Fitting a minibinder to a response regulator domain

How can a small helical protein cover greasy and aromatic side chains while also satisfying the acidic groups beside them? That is the problem posed by this largely helical site on a response regulatory domain-containing protein from Bacteroidota.

Target: MKEIKILIVENEVGYIETAFEYMNDLYYDNRLDFKIIAKSQDLPSNQNLENYDIIFLDISLAKSSELDGIGILRKINSDNILIKKLVILTGNHNIQEKLKENGLGVYPIVTKPIDFNDLLKVIG

Starting binder, 88 residues: SRRRRLLRIADILEDSAMETVAAMLPPENRPPFEKAVREVAEEMRRGDIDPSSVLPRLGRRLHKYGFSPQFVFQILVLLRPELERKLQ

Structure prediction before any mutation:
């Protein structure tokens, strides 16, 4: 039975799917209901975004994505979308500084390459 | 046919694992890795596992043989694109 609804915004689809498939099987008895999208234009409606228990957002998306992760965060804020939990995926250790420079909040961070303990900690 | 597909997936799994991962492992880790791969491949040949579940099943088998979850994750990341390419 699926209990935790997760959206993952990440260009490296195979990499992130491998992580979540294995973690789901090993630690969650397949209770995670996760969906991966690679581009900002594939984002669900604002109403549907609010239905996720957790959103993982990679800041660095492909050039073919209309918005990068900063742009998506700005859209969430400007549209007053109520996200239950948003976690930043990043290979950039300085992301909290970059978020502050853009007038954005503080978020939990999972750095890449992914460590399963970090994922377990933020999902619970 | 379903049987032919299962035999092909099992062969590709064994080939990809040996080509991509086994040579990079410390010698003491190679026998349990190879055993895990062969066992999962045989389960596939027998029709005991769904083809879409081969990577999670290999992951569980590797974990059973003492590979840490983090190391198993790294192995699966290396194998996934090779399996996808060869099954294409």

All structures here are models, and every effect on binding is a computed judgment of the modelled interface, not a measurement.

The binder presents helices 3 and 4 to the target. Each design makes swaps in the template, the best binder so far, and is compared with it.

Design 1. What does p.Pro56Gly, in helix 3, do?

Result: Predicted binding is weaker. The proline ring rests against target Asp25, which glycine only grazes. Glycine also makes a backbone more flexible, so the loss may involve both packing and rigidity.

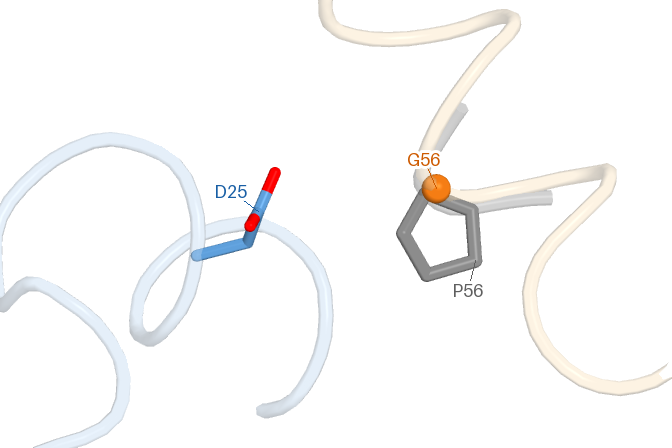
The p.Pro56Gly swap beside target Asp25, with the old side chain gray, the new one orange and target residues blue. In every panel, a dashed line is a polar contact in that particular model; some don't hold up in repeat predictions, and the text doesn't count them.

Design 2. How does p.Val72Gln, in helix 4, fare?

Result: Predicted binding is much weaker. Valine lies against target Tyr22, and with glutamine the binder has no reliable placement. A longer, polar side chain probably fits poorly against that ring.

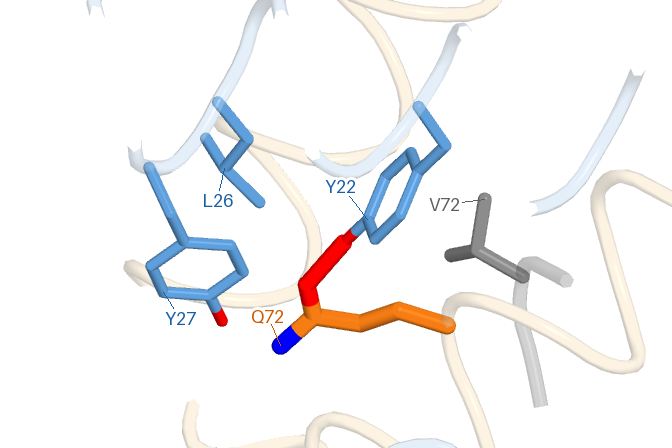
The p.Val72Gln swap with target Tyr22, Leu26 and Tyr27.

Design 3. What follows from p.Pro69Phe, in helix 4?

Result: The binder is predicted to bind far more weakly. Proline nestles against target Leu26 and Tyr27, but phenylalanine leaves the docking uncertain. Although its chemistry suits these hydrophobic neighbours, it may be too bulky.

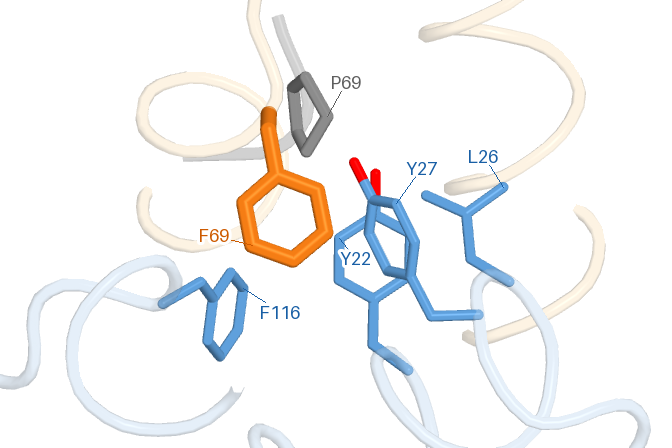
The p.Pro69Phe swap with target Tyr22, Leu26, Tyr27 and Phe116.

Design 4. What happens with p.Gly59Asp, in helix 3?

Result: Predicted binding weakens sharply. Glycine just brushes target Tyr22, and the aspartate variant yields no convincing complex. The added side chain could crowd that ring or bring negative charge too near target Asp25.

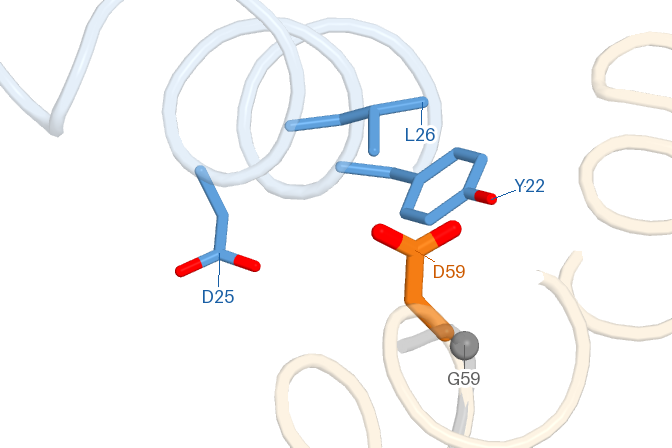
The p.Gly59Asp variant laid onto the template's pose, with target Tyr22, Asp25 and Leu26.

Design 5. And p.Arg60Gln, at the next position along?

Result: Expected binding is much weaker. Arginine leans on target Asp25 and forms a salt bridge with it, whereas the glutamine version cannot be docked with confidence. Glutamine can donate hydrogen bonds but is neutral, suggesting that the charge pair matters.

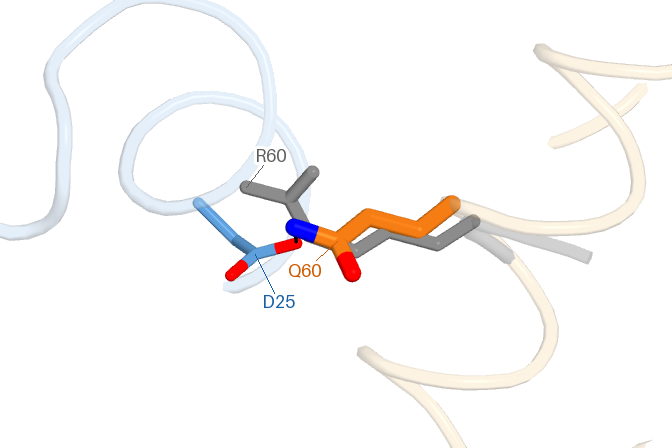
The p.Arg60Gln swap beside target Asp25.

Design 6. How do p.Arg60His, p.Pro69Ala, p.Phe73Leu and p.Arg80Lys, spread over helices 3 and 4, act together?

Result: Predicted binding is far weaker, with no trustworthy arrangement. Besides altering positions 60 and 69, this removes the Phe73 ring from target Tyr15, Thr18, Ala19 and Phe116. It also replaces Arg80, which salt-bridges target Glu17 and Glu21 and hydrogen-bonds to Thr18. Every replacement is smaller, so lost reach is plausible, but no single swap can be blamed.

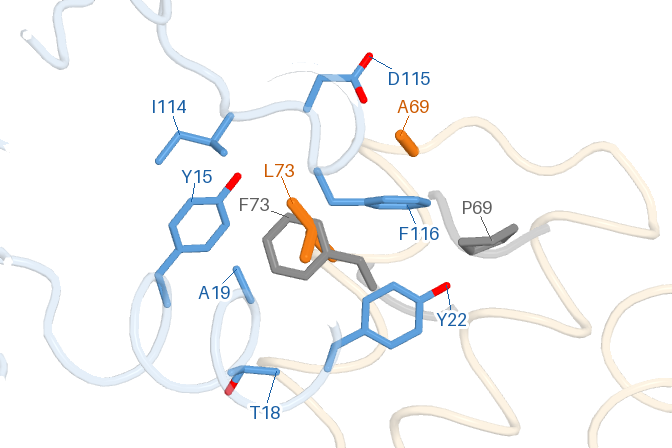
The p.Phe73Leu and p.Pro69Ala swaps with target residues including Tyr15, Thr18, Tyr22 and Phe116.

Design 7. What about combining p.Gly59Ile, p.Gln70Asn, p.Val72Tyr and p.Val77Leu, on the same helices?

Result: Modelled binding is much weaker, and the binder's position is unresolved. In the template, Gln70 hydrogen-bonds to the backbone of target Ile114 and Phe116, and Val77 touches target Tyr15 and Thr18. Extra bulk at 59 and 72 may crowd target Tyr22, though the swaps' effects cannot be separated.

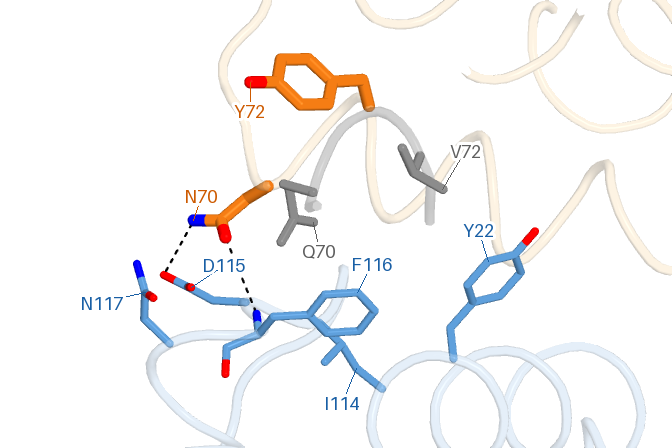
The p.Gln70Asn and p.Val72Tyr swaps with target Tyr22 and Ile114 through Asn117.

Design 8. What is the effect of p.Gln70Pro, in helix 4?

Result: Predicted binding is weaker. Glutamine's hydrogen bonds to the target loop at Ile114 and Phe116 disappear, and proline makes no lasting contact. Its side chain has no polar group to offer exposed backbone, which likely explains the loss.

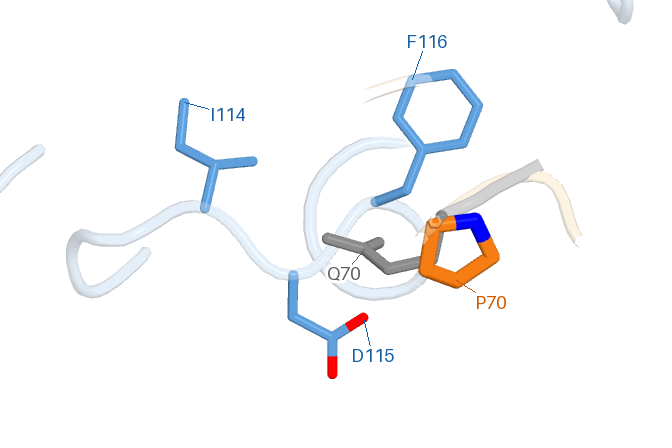
The p.Gln70Pro swap with target Ile114, Asp115 and Phe116.

Design 9. How does p.Val72Ala, in helix 4, compare?

Result: Predicted binding is stronger, and this becomes the template. Alanine still meets target Tyr22. Binder Phe73 now reaches that ring too, the Gly59 backbone hydrogen-bonds to Tyr22, and Pro56 gains contact with target Glu21. Trimming valine to a methyl group apparently lets the surrounding residues settle closer.

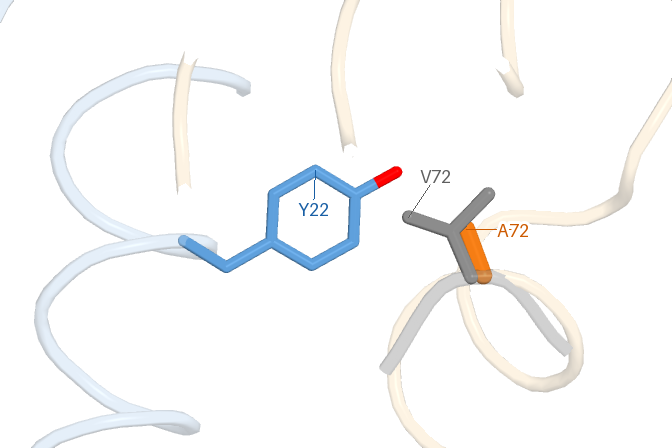
The p.Val72Ala swap beside target Tyr22.

Design 10. With Ala72 in place, what does p.Pro69Val do in helix 4?

Result: Predicted binding strengthens, so Val69 joins the template. Proline here touches target Leu26, Tyr27 and Phe116; valine keeps Leu26 and Phe116 but gives up Tyr27. The contacts alone do not explain the gain, though a compact branched side chain may fit this hydrophobic patch better.

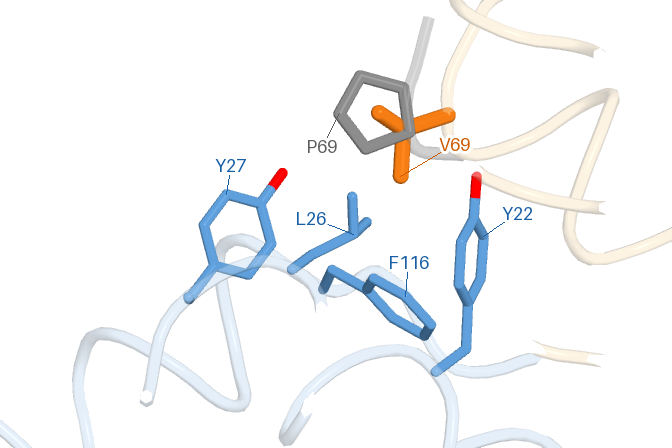
The p.Pro69Val swap with target Tyr22, Leu26, Tyr27 and Phe116.

Design 11. How does p.Pro56Gly, in helix 3, behave in this template?

Result: Predicted binding is much weaker. Proline now sits against target Glu21, Tyr22 and Asp25, while glycine offers only a backbone hydrogen bond to Glu21. Binder Val69 picks up Tyr22, but these additions seem not to make up for the missing ring.

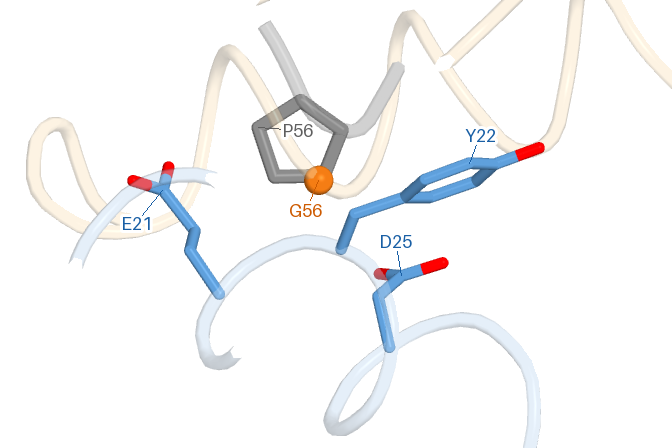
The p.Pro56Gly swap with target Glu21, Tyr22 and Asp25.

Design 12. What comes of p.Arg30Leu in helix 2, p.Asp48Glu in a loop, and p.Gln70Asn with p.Leu83Ile in helix 4?

Result: The binder is predicted to bind more strongly, and all four swaps enter the template. Positions 30, 48 and 83 make no persistent target contact before or after. Asn70 drops glutamine's hydrogen bond to the target Ile114 backbone, keeps the one to Phe116, and adds one to Asp115, which both side chains touch. Binder Val69 also gains target Tyr22. The shorter amide may suit this loop, but it is not tested alone and also appears in design 7, so the credit belongs to the set.

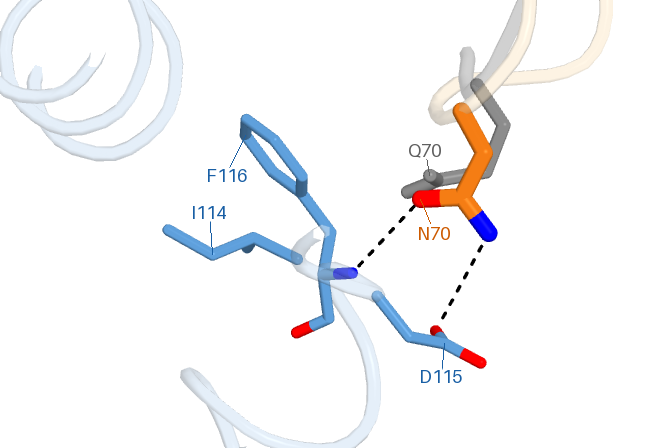
The p.Gln70Asn swap with target Ile114, Asp115 and Phe116.

Design 13. What does p.Leu76Lys, in helix 4, bring?

Result: Predicted binding is far weaker. Leucine lies along target Tyr22, and lysine leaves no dependable docking. Despite the target's nearby acids, this spot probably needs nonpolar cover, and burying a charge is costly.

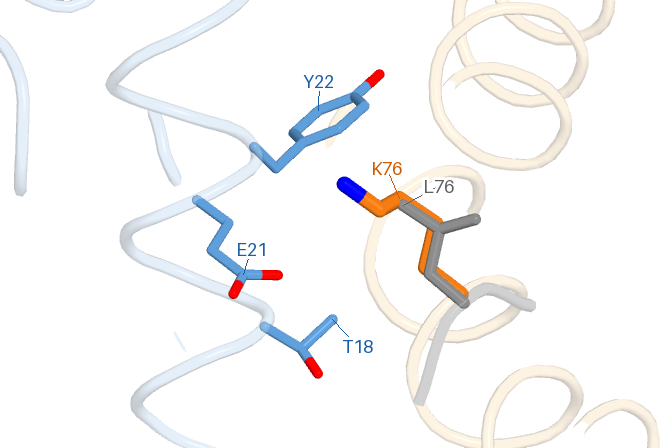
The p.Leu76Lys swap with target Thr18, Glu21 and Tyr22.

Design 14. What does p.Pro56Gly do in helix 3 now that Asn70 and its companion swaps are present?

Result: Expected binding is again much weaker. Proline presses against target Glu21 and Asp25, whereas glycine merely skims them and Tyr22. Binder His63 gains target Leu26 and Val77 loses target Thr18, hinting that the binder shifts without the proline.

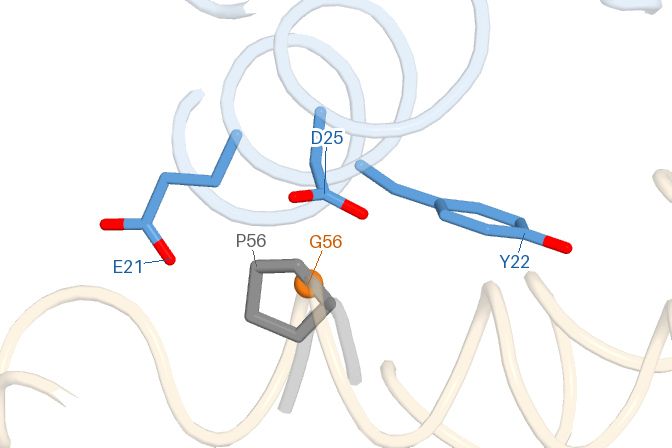
The p.Pro56Gly swap near target Glu21, Tyr22 and Asp25.

Design 15. How does p.Leu62Met, in helix 3, turn out?

Result: Predicted binding is essentially unchanged, and the template keeps leucine. Neither residue steadily touches the target, so exchanging these similar hydrophobic side chains presumably leaves the interface alone.

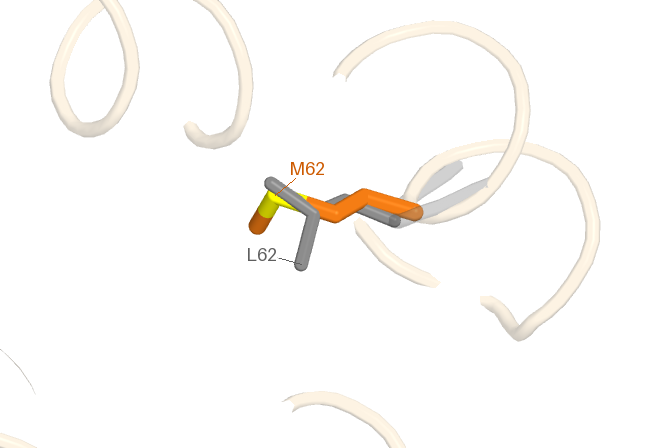
The p.Leu62Met swap, with no target residue close enough to draw.

Design 16. What about p.Ser53Gln, in a binder loop?

Result: Predicted binding stays about the same, and serine is retained. Serine makes no regular contact, and the longer glutamine only just reaches target Asn30, apparently too lightly to matter.

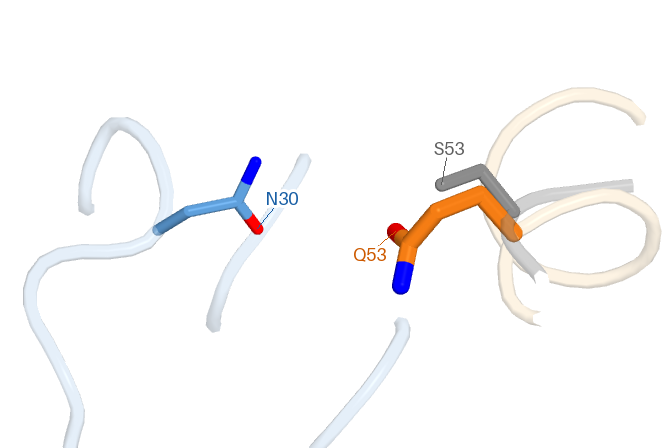
The p.Ser53Gln swap near target Asn30.

Design 17. How do p.Arg60Ile, p.Asn70Met, p.Ala72Gly and p.Arg80Lys, across helices 3 and 4, fare together?

Result: Predicted binding is much weaker, with no credible complex. Isoleucine cannot reproduce Arg60's salt bridge and hydrogen bond to target Asp25, methionine lacks Asn70's amide, and glycine removes the methyl facing target Tyr22. Lysine keeps the charge at 80 but not arginine's broad hydrogen-bonding group. Any of these could contribute.

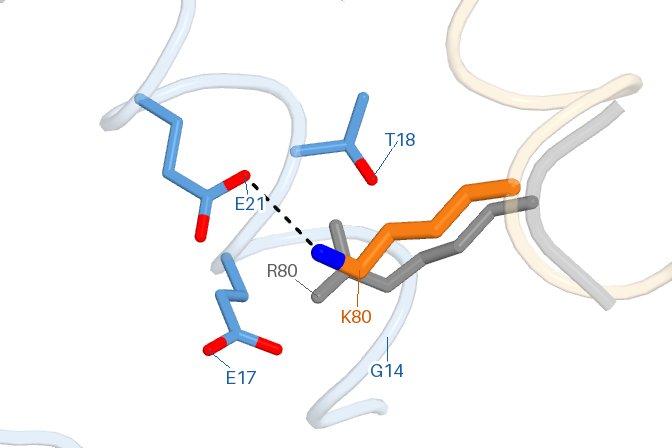
The p.Arg80Lys swap with target Gly14, Glu17, Thr18 and Glu21.

The best overall is design 12, carrying p.Arg30Leu, p.Asp48Glu, p.Pro69Val, p.Gln70Asn, p.Val72Ala and p.Leu83Ile. Its interface is confidently modelled, and its predicted binding is much stronger than the starting binder's.

Final binder: SRRRRLLRIADILEDSAMETVAAMLPPENLPPFEKAVREVAEEMRRGEIDPSSVLPRLGRRLHKYGFSVNFAFQILVLLRPEIERKLQ

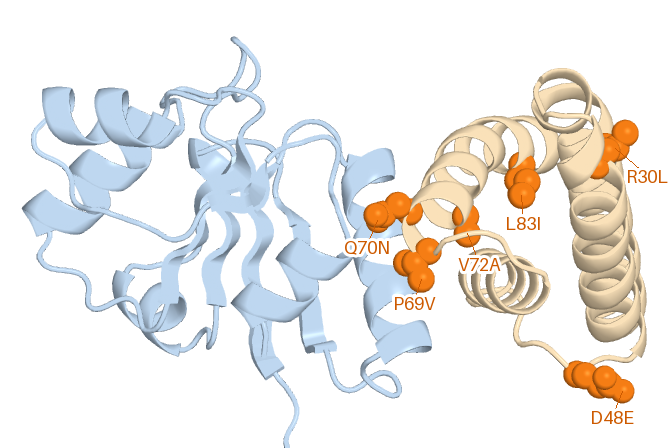
The whole final complex, with the target pale blue, the binder pale orange and side chains that differ from the start as orange spheres.

What does this target want? The predictions favor a close, nonpolar fit around its Tyr22: a small alanine at binder position 72, compact valine at 69, leucine at 76, and glycine at 59 lending its backbone. Binder Phe73 and Val77 extend this cover over target Tyr15 and Thr18, although neither is varied alone.

Around that core, the predictions favor rigid Pro56 against target Glu21 and Asp25, positive Arg60 paired with Asp25, and an amide at 70 for the target's Asp115 and Phe116. Binder Arg80 pairs with target Glu17 and Glu21, though its individual importance is untested. They disfavor glycine at 56, aspartate at 59, losing the charge at 60, a large ring at 69, proline at 70, a long polar side chain at 72 and lysine at 76.